# Side-chain changes in a minibinder against an ArsR-type protein

The target is an HTH arsR-type domain-containing protein from Thermoprotei.

Target sequence: MGRPADADQYVRVLRLLVNTLKDDVRVSLLVELATQGPCSLHSLSRRLGVGHRKVGRALKQLESLGVIRVHSITAGGGRKYKFYSVDEAVGSVLREALKSSHTPT

Starting binder sequence: MSKEEKELEKRKKRALRRLMDAVEEFVEAVEERKLESAEKALERIEEIEEESGELALEVHVKIARSLVRQAQRAMEARQ

Folding the sequences together gives this model.
Amino acid sequence: MGRPADADQYVRVLRLLVNTLKDDVRVSLLVELATQGPCSLHSLSRRLGVGHRKVGRALKQLESLGVIRVHSITAGGGRKYKFYSVDEAVGSVLREALKSSHTPT
Amino acid sequence: MSKEEKELEKRKKRALRRLMDAVEEFVEAVEERKLESAEKALERIEEIEEESGELALEVHVKIARSLVRQAQRAMEARQ
């Protein structure tokens, strides 16, 4: 299963992974975002059991690497909410990699 | 942090460095089209996988291994 365009995509994701693997919080954030979809910082902090400051720092690092995207959504009542999503290409390959790994938790 | 926890963290950091090195070796091998070198990098990842549960690195290693395998298949399809 390989297509010429996907080869460059996999290599690009692997290069990003090298930088991400330095930190457990970054890996956990990527996995959570890839599997659960867009999340707020608060939701990520709660689910991972990691403080808001650490989560925020890791999200900034992932954003600077181009691995995640930041969104602002205006909800009912005019409040702004900030959500993070994984880059579509990164998320696609991460979800493929994770198909069987969710069973043990 | 206890002495045992500090030692486990050291082992985890060393394993993460080995994993990062293996992934980078693989990427370089793919770019240079050195299939044998790419296979050796995957073998190193699989060696790390054996200790990954003890070090709480199962997800890290599984992601790396799966991506490396997918990249390897894609590289072979370019032929």

All structures and binding effects here are model predictions, and experiments might show otherwise.

1. Phe26Met + Val68Glu + Arg78Lys alters the starting binder, the initial working design. Binder Phe26 and Val68 rest against target Leu14, while Arg78 grazes target Pro4 and Ala7. What these changes do to predicted binding is weaken it greatly. No reliable complex emerges, possibly because Glu68 brings charge into a nonpolar patch.

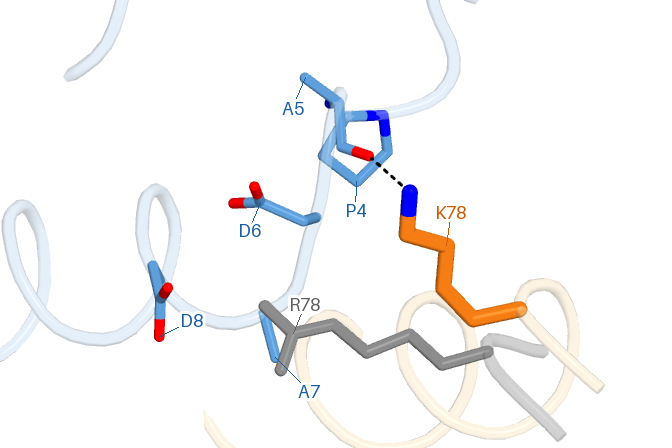
Arg78Lys near target Pro4 to Asp8, with the old side chain gray, the new one orange and target residues blue. Here and below, any dashes link polar atoms that lie close in one sampled model; the text follows the consensus of the predictions, so the two can differ.

2. Leu16Gln + Leu19Gln + Phe26His replaces two leucines near target Leu21 and the ring on target Leu14. The predicted consequence is weakened binding. Gln19 and His26 find no lasting partners, suggesting that polar groups cover these leucines poorly.

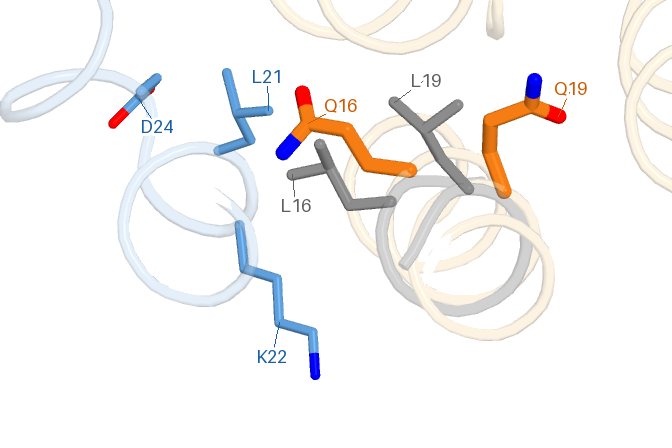
Leu16Gln and Leu19Gln beside target Leu21, Lys22 and Asp24.

3. Val23Ala + Val27Arg changes valines that together cover target Leu14, Arg15 and Val18. This binder is expected to bind more weakly than the working design. Ala23 no longer reaches target Val18, and Arg27 sits near target Arg15, so lost packing and charge repulsion may both contribute.

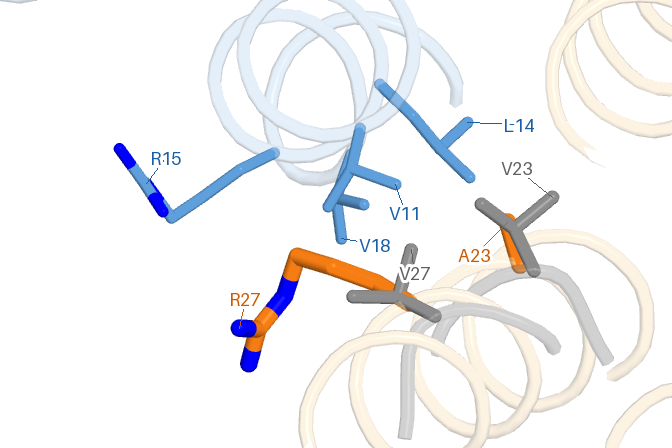
Val23Ala and Val27Arg with target Val11, Leu14, Arg15 and Val18.

4. Leu67Gln + Arg78His replaces a leucine nestled among target Val13, Leu14, Leu17 and Val93, along with a peripheral arginine. Modelled binding trails that of the working design. Gln67 retains only target Leu14 and Val93, and its amide probably suits this hydrophobic pocket poorly.

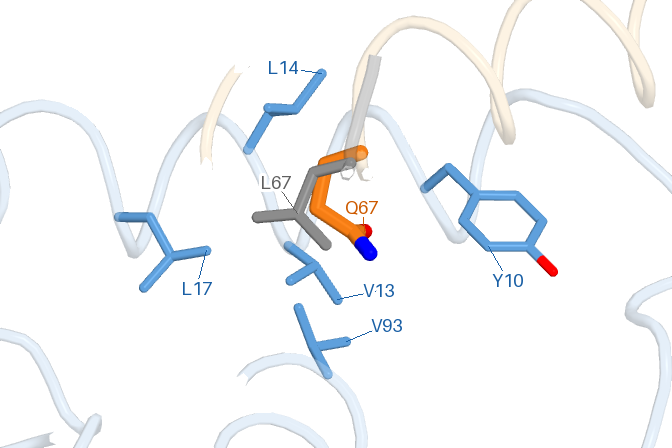
Leu67Gln among target Val13, Leu14, Leu17 and Val93.

5. Val27Thr + Leu67Lys changes two residues that share target Leu14. Predicted affinity is far lower than the working design's. The binder has no dependable placement, plausibly reflecting the cost of burying lysine's charge.

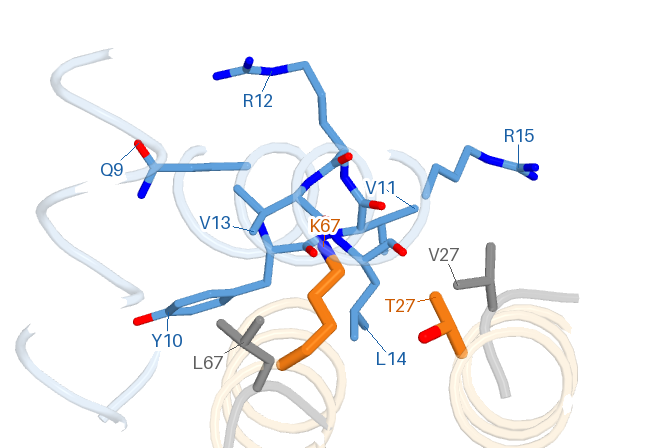
Val27Thr and Leu67Lys, laid onto the working design's pose, beside target Gln9 to Arg15.

6. Val59Ala + Ala74Leu shrinks a residue grazing target Val27, Val31 and Leu98 and enlarges one touching target Ala7 and Tyr10. The computed effect is to weaken binding. Leu74 keeps both partners, but binder Leu19 and His60 leave target Leu21, hinting at a shifted fit.

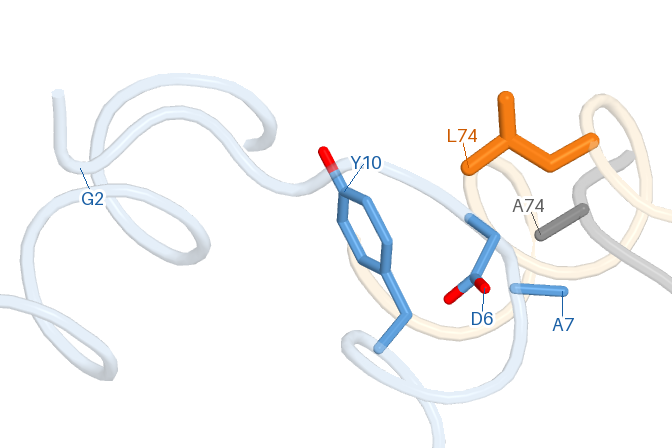
Ala74Leu near target Asp6, Ala7 and Tyr10.

7. Val27Lys + Ala64Gln + Leu67Ile alters three neighbors of target Leu14. The modelled consequence is greatly weakened binding, with no trustworthy bound structure. Lys27 may repel target Arg15, and Gln64 may crowd a nonpolar space.

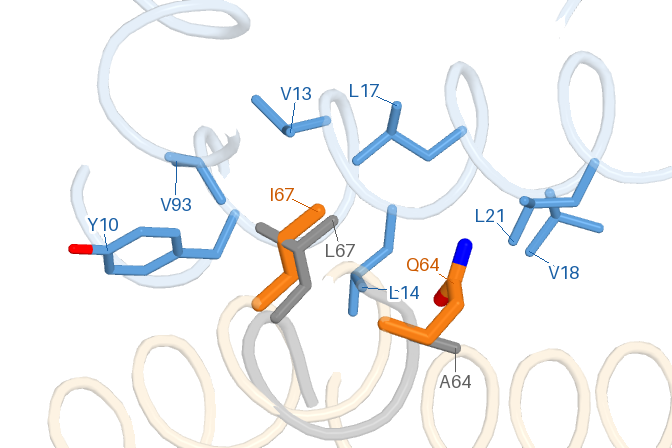
Ala64Gln and Leu67Ile with target Leu14, Leu17, Leu21 and Val93.

8. Ile63Tyr + Ala77Ser changes an isoleucine lying against target Leu17 and Leu94 and an alanine with no regular partner. This binder is predicted to bind far more weakly than the working design. Its placement is unresolved, perhaps because tyrosine is too bulky or polar here.

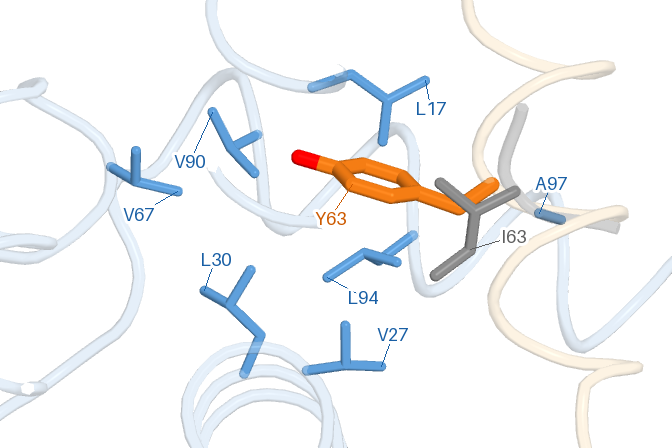
Ile63Tyr among target Leu17, Val27, Leu30 and Leu94.

9. Lys12Arg + Ser66Lys replaces the salt-bridge partner of target Asp24 and a serine on target Ala97. Computed binding resembles that of the working design, which is retained. Both contacts survive, suggesting that these sites tolerate long, positive side chains.

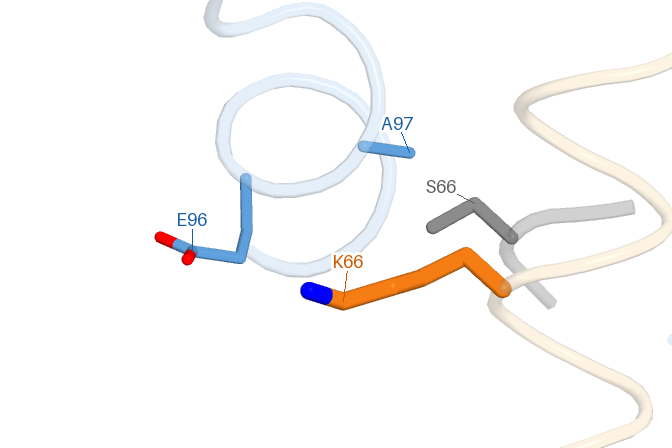
Ser66Lys beside target Glu96 and Ala97.

10. Leu19Val + Glu31Gly shortens a residue on target Leu21 and removes the acid paired with target Arg15. Expected affinity is much lower, and no convincing complex forms. Lost charge pairing, reduced packing and glycine's tendency to loosen helices are all possible causes.

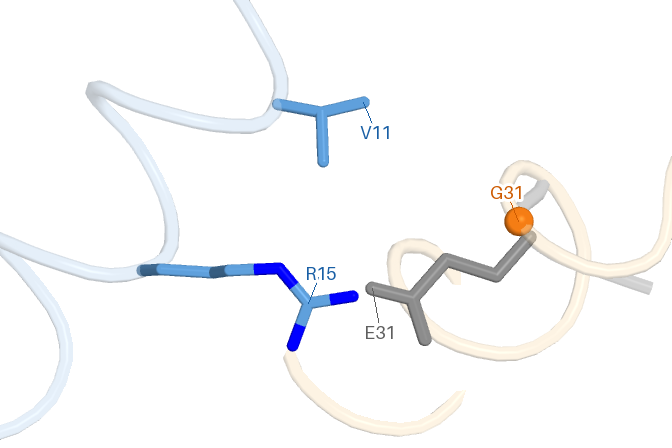
Glu31Gly near target Val11 and Arg15.

11. Val23Lys + Lys62Leu + Ile63Asp replaces a valine on target Leu14 and Val18, a lysine hydrogen-bonded to target Ser100, and the isoleucine on target Leu17 and Leu94. The predicted effect is to weaken binding sharply. The bound arrangement is uncertain, probably because two new charges face hydrophobic surface.

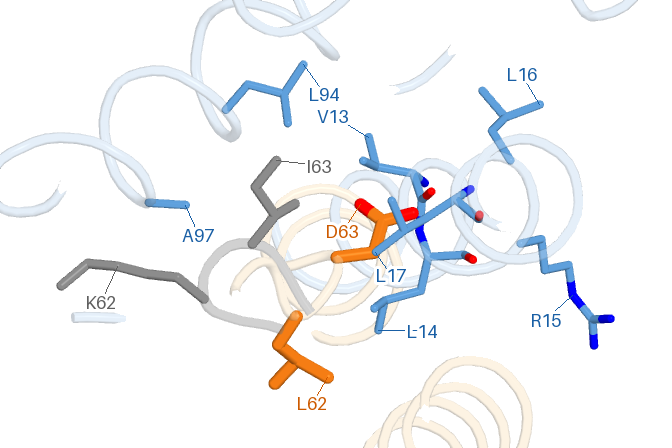
Lys62Leu and Ile63Asp, laid onto the working design's pose, with target Leu17, Leu94 and Ala97.

12. Ile63Arg + Ser66Pro changes the same isoleucine and the serine touching target Ala97. The computed consequence is severely weakened binding, without a credible pose. Arginine would bury a charge, and proline may distort the binder's third helix.

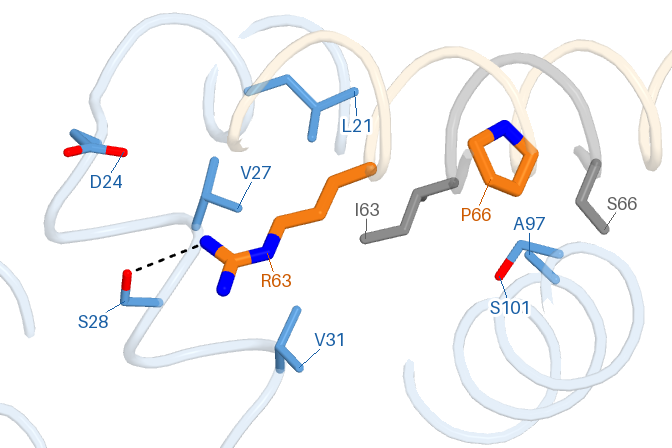
Ile63Arg and Ser66Pro with target Val27, Val31, Ala97 and Ser101.

13. Met20Ala + Glu50Lys + His60Asn spans all three binder helices. Met20 contacts target Val18, Leu21 and Lys22, Glu50 has no stable target partner, and His60 touches target Leu21 and Val27 while hydrogen-bonding to target Asp24. This binder is predicted to bind far more strongly and becomes the working design. Asn60 hydrogen-bonds to the target backbone at Leu21 and Asp23, Ala20 keeps target Val18 and Lys22, and Lys50 stays off the interface. Binder Leu16 and Val23 gain packing against target Lys22 and Leu21, respectively. Smaller side chains may let the binder settle closer, although no single change can be credited.

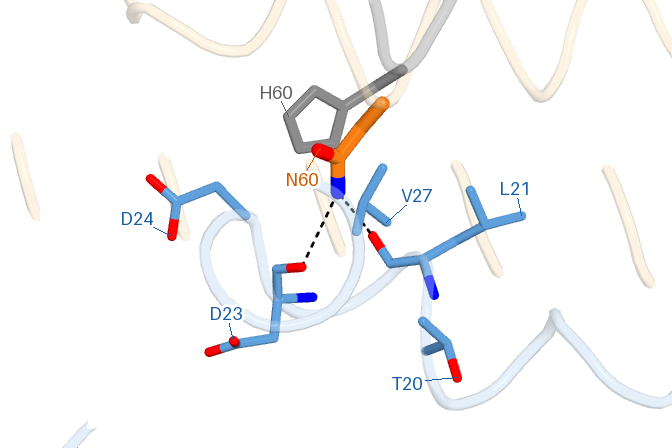
His60Asn beside target Leu21, Asp23, Asp24 and Val27.

14. Val30Ala + Val59Glu replaces one valine resting on target Val11 and another skimming target Val27 and Val31. Modelled binding surpasses that of the working design, and both changes are carried forward. Ala30 only brushes target Val11, and Glu59 has no persistent partner, so the contacts do not explain the gain.

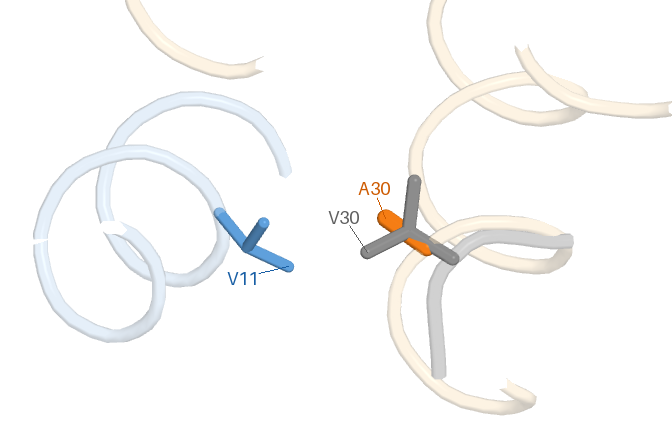
Val30Ala beside target Val11.

15. Leu16Ile + Glu28Ala + Glu31Arg alters a leucine on target Lys22 and Asp23 and two acids near target Arg15, with Glu31 forming the salt bridge. Predicted affinity is far lower than the working design's. Ile16 keeps only target Lys22, while Arg31 lies close to target Arg15. Turning attraction into repulsion is a likely contributor.

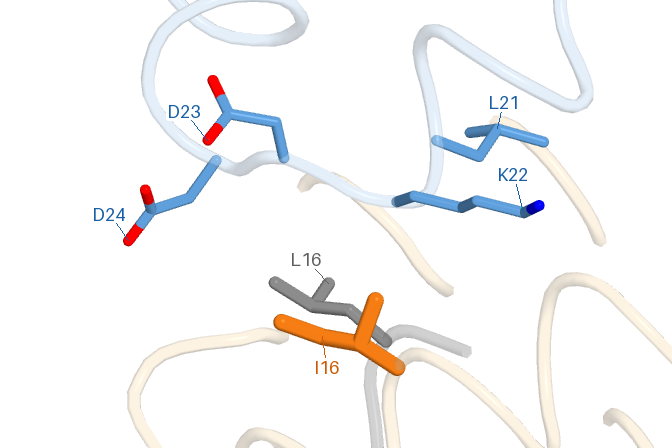
Leu16Ile near target Leu21 to Asp24.

16. Ala30Asp + Leu67Phe changes the alanine near target Val11 and the leucine now contacting target Leu14, Val93, Leu94 and Ala97. The pair leaves predicted binding about as it is and is not adopted. Phe67 also reaches target Tyr10, Val13 and Leu17, Asp30 makes no lasting contact, and binder Glu28 takes over the bridge to target Arg15. The pocket appears able to hold a larger nonpolar group.

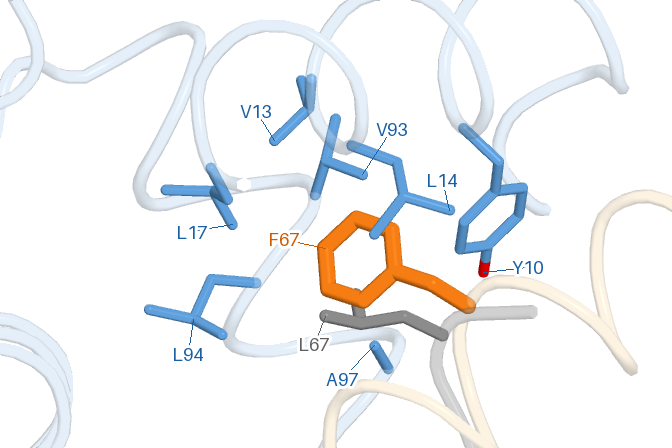
Leu67Phe among target Tyr10, Leu14, Leu17, Val93 and Leu94.

17. Val23Phe + Glu31Phe + Arg78Val replaces a valine on target Leu14 and Leu21 and the salt-bridge partners of target Arg15 and Asp8. The expected consequence is greatly weakened binding. Phe23 adds target Val18 and Phe31 meets target Val11, but binder Phe26 leaves target Leu14. Crowding and the lost bridges may outweigh the added packing, even though binder Glu28 pairs with target Arg15.

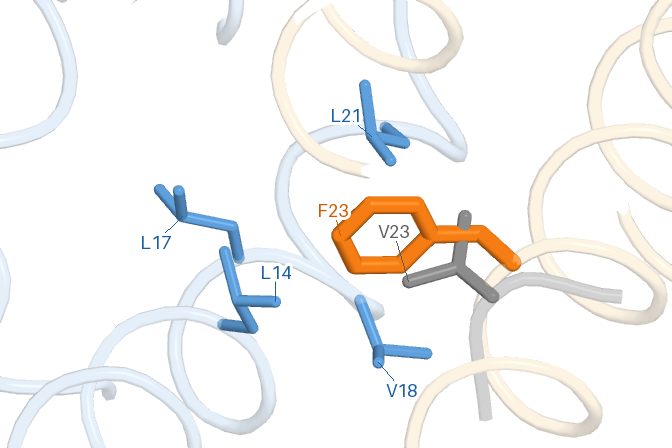
Val23Phe with target Leu14, Leu17, Val18 and Leu21.

18. Gln70Arg + Ala74Leu changes a glutamine that touches target Tyr10 and hydrogen-bonds to target Ser100, plus an alanine on target Ala7. This binder is computed to bind more strongly than the working design, and both changes are kept. Arg70 stays on target Tyr10, while Leu74 covers target Asp6, Ala7 and Tyr10. Broader coverage may help, but Ala74Leu also appears in the weaker design 6, so its value probably depends on the accompanying changes.

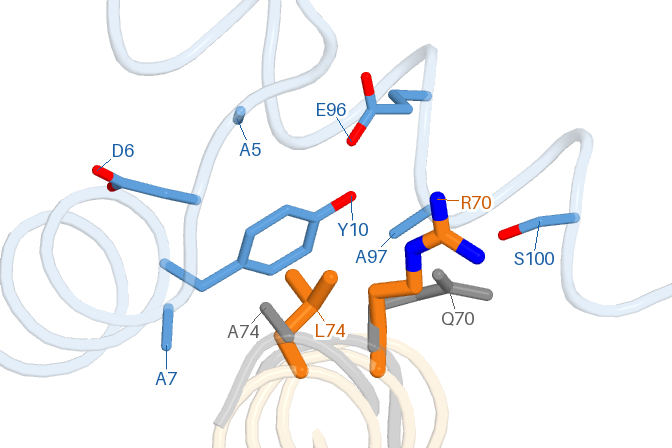
Gln70Arg and Ala74Leu near target Asp6, Ala7, Tyr10 and Ser100.

Design 18 is the best overall, with a confidently modelled interface and much stronger predicted binding than the start. It carries Met20Ala + Val30Ala + Glu50Lys + Val59Glu + His60Asn + Gln70Arg + Ala74Leu.

Final binder sequence: MSKEEKELEKRKKRALRRLADAVEEFVEAAEERKLESAEKALERIEEIEKESGELALEENVKIARSLVRRAQRLMEARQ

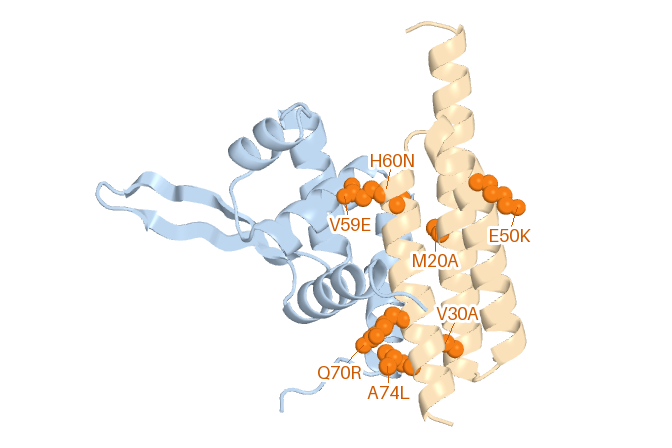
The final complex, with the target pale blue, the binder pale orange and side chains that differ from the start as orange spheres.

The predictions favor a hydrophobic face built from the binder's first and third helices. Binder Val23, Phe26, Val27, Leu67 and Val68 surround target Leu14, while binder Ile63 meets target Val31, Leu94 and Leu98. Position 67 accepts leucine or, apparently, phenylalanine. Around this core, the favored design pairs binder Lys12, Glu31 and Arg78 with target Asp24, Arg15 and Asp8, respectively. It also has alanine at binder positions 20 and 30, a backbone-binding asparagine at 60, glutamate at 59 hydrogen-bonded to target Ser28, and arginine at 70 and leucine at 74 over target Tyr10, although each is supported only in combination. The predictions argue against polar or charged groups in the core, positive charge beside target Arg15, and probably bulky rings at binder positions 23 and 63 or glycine and proline within the contacting helices.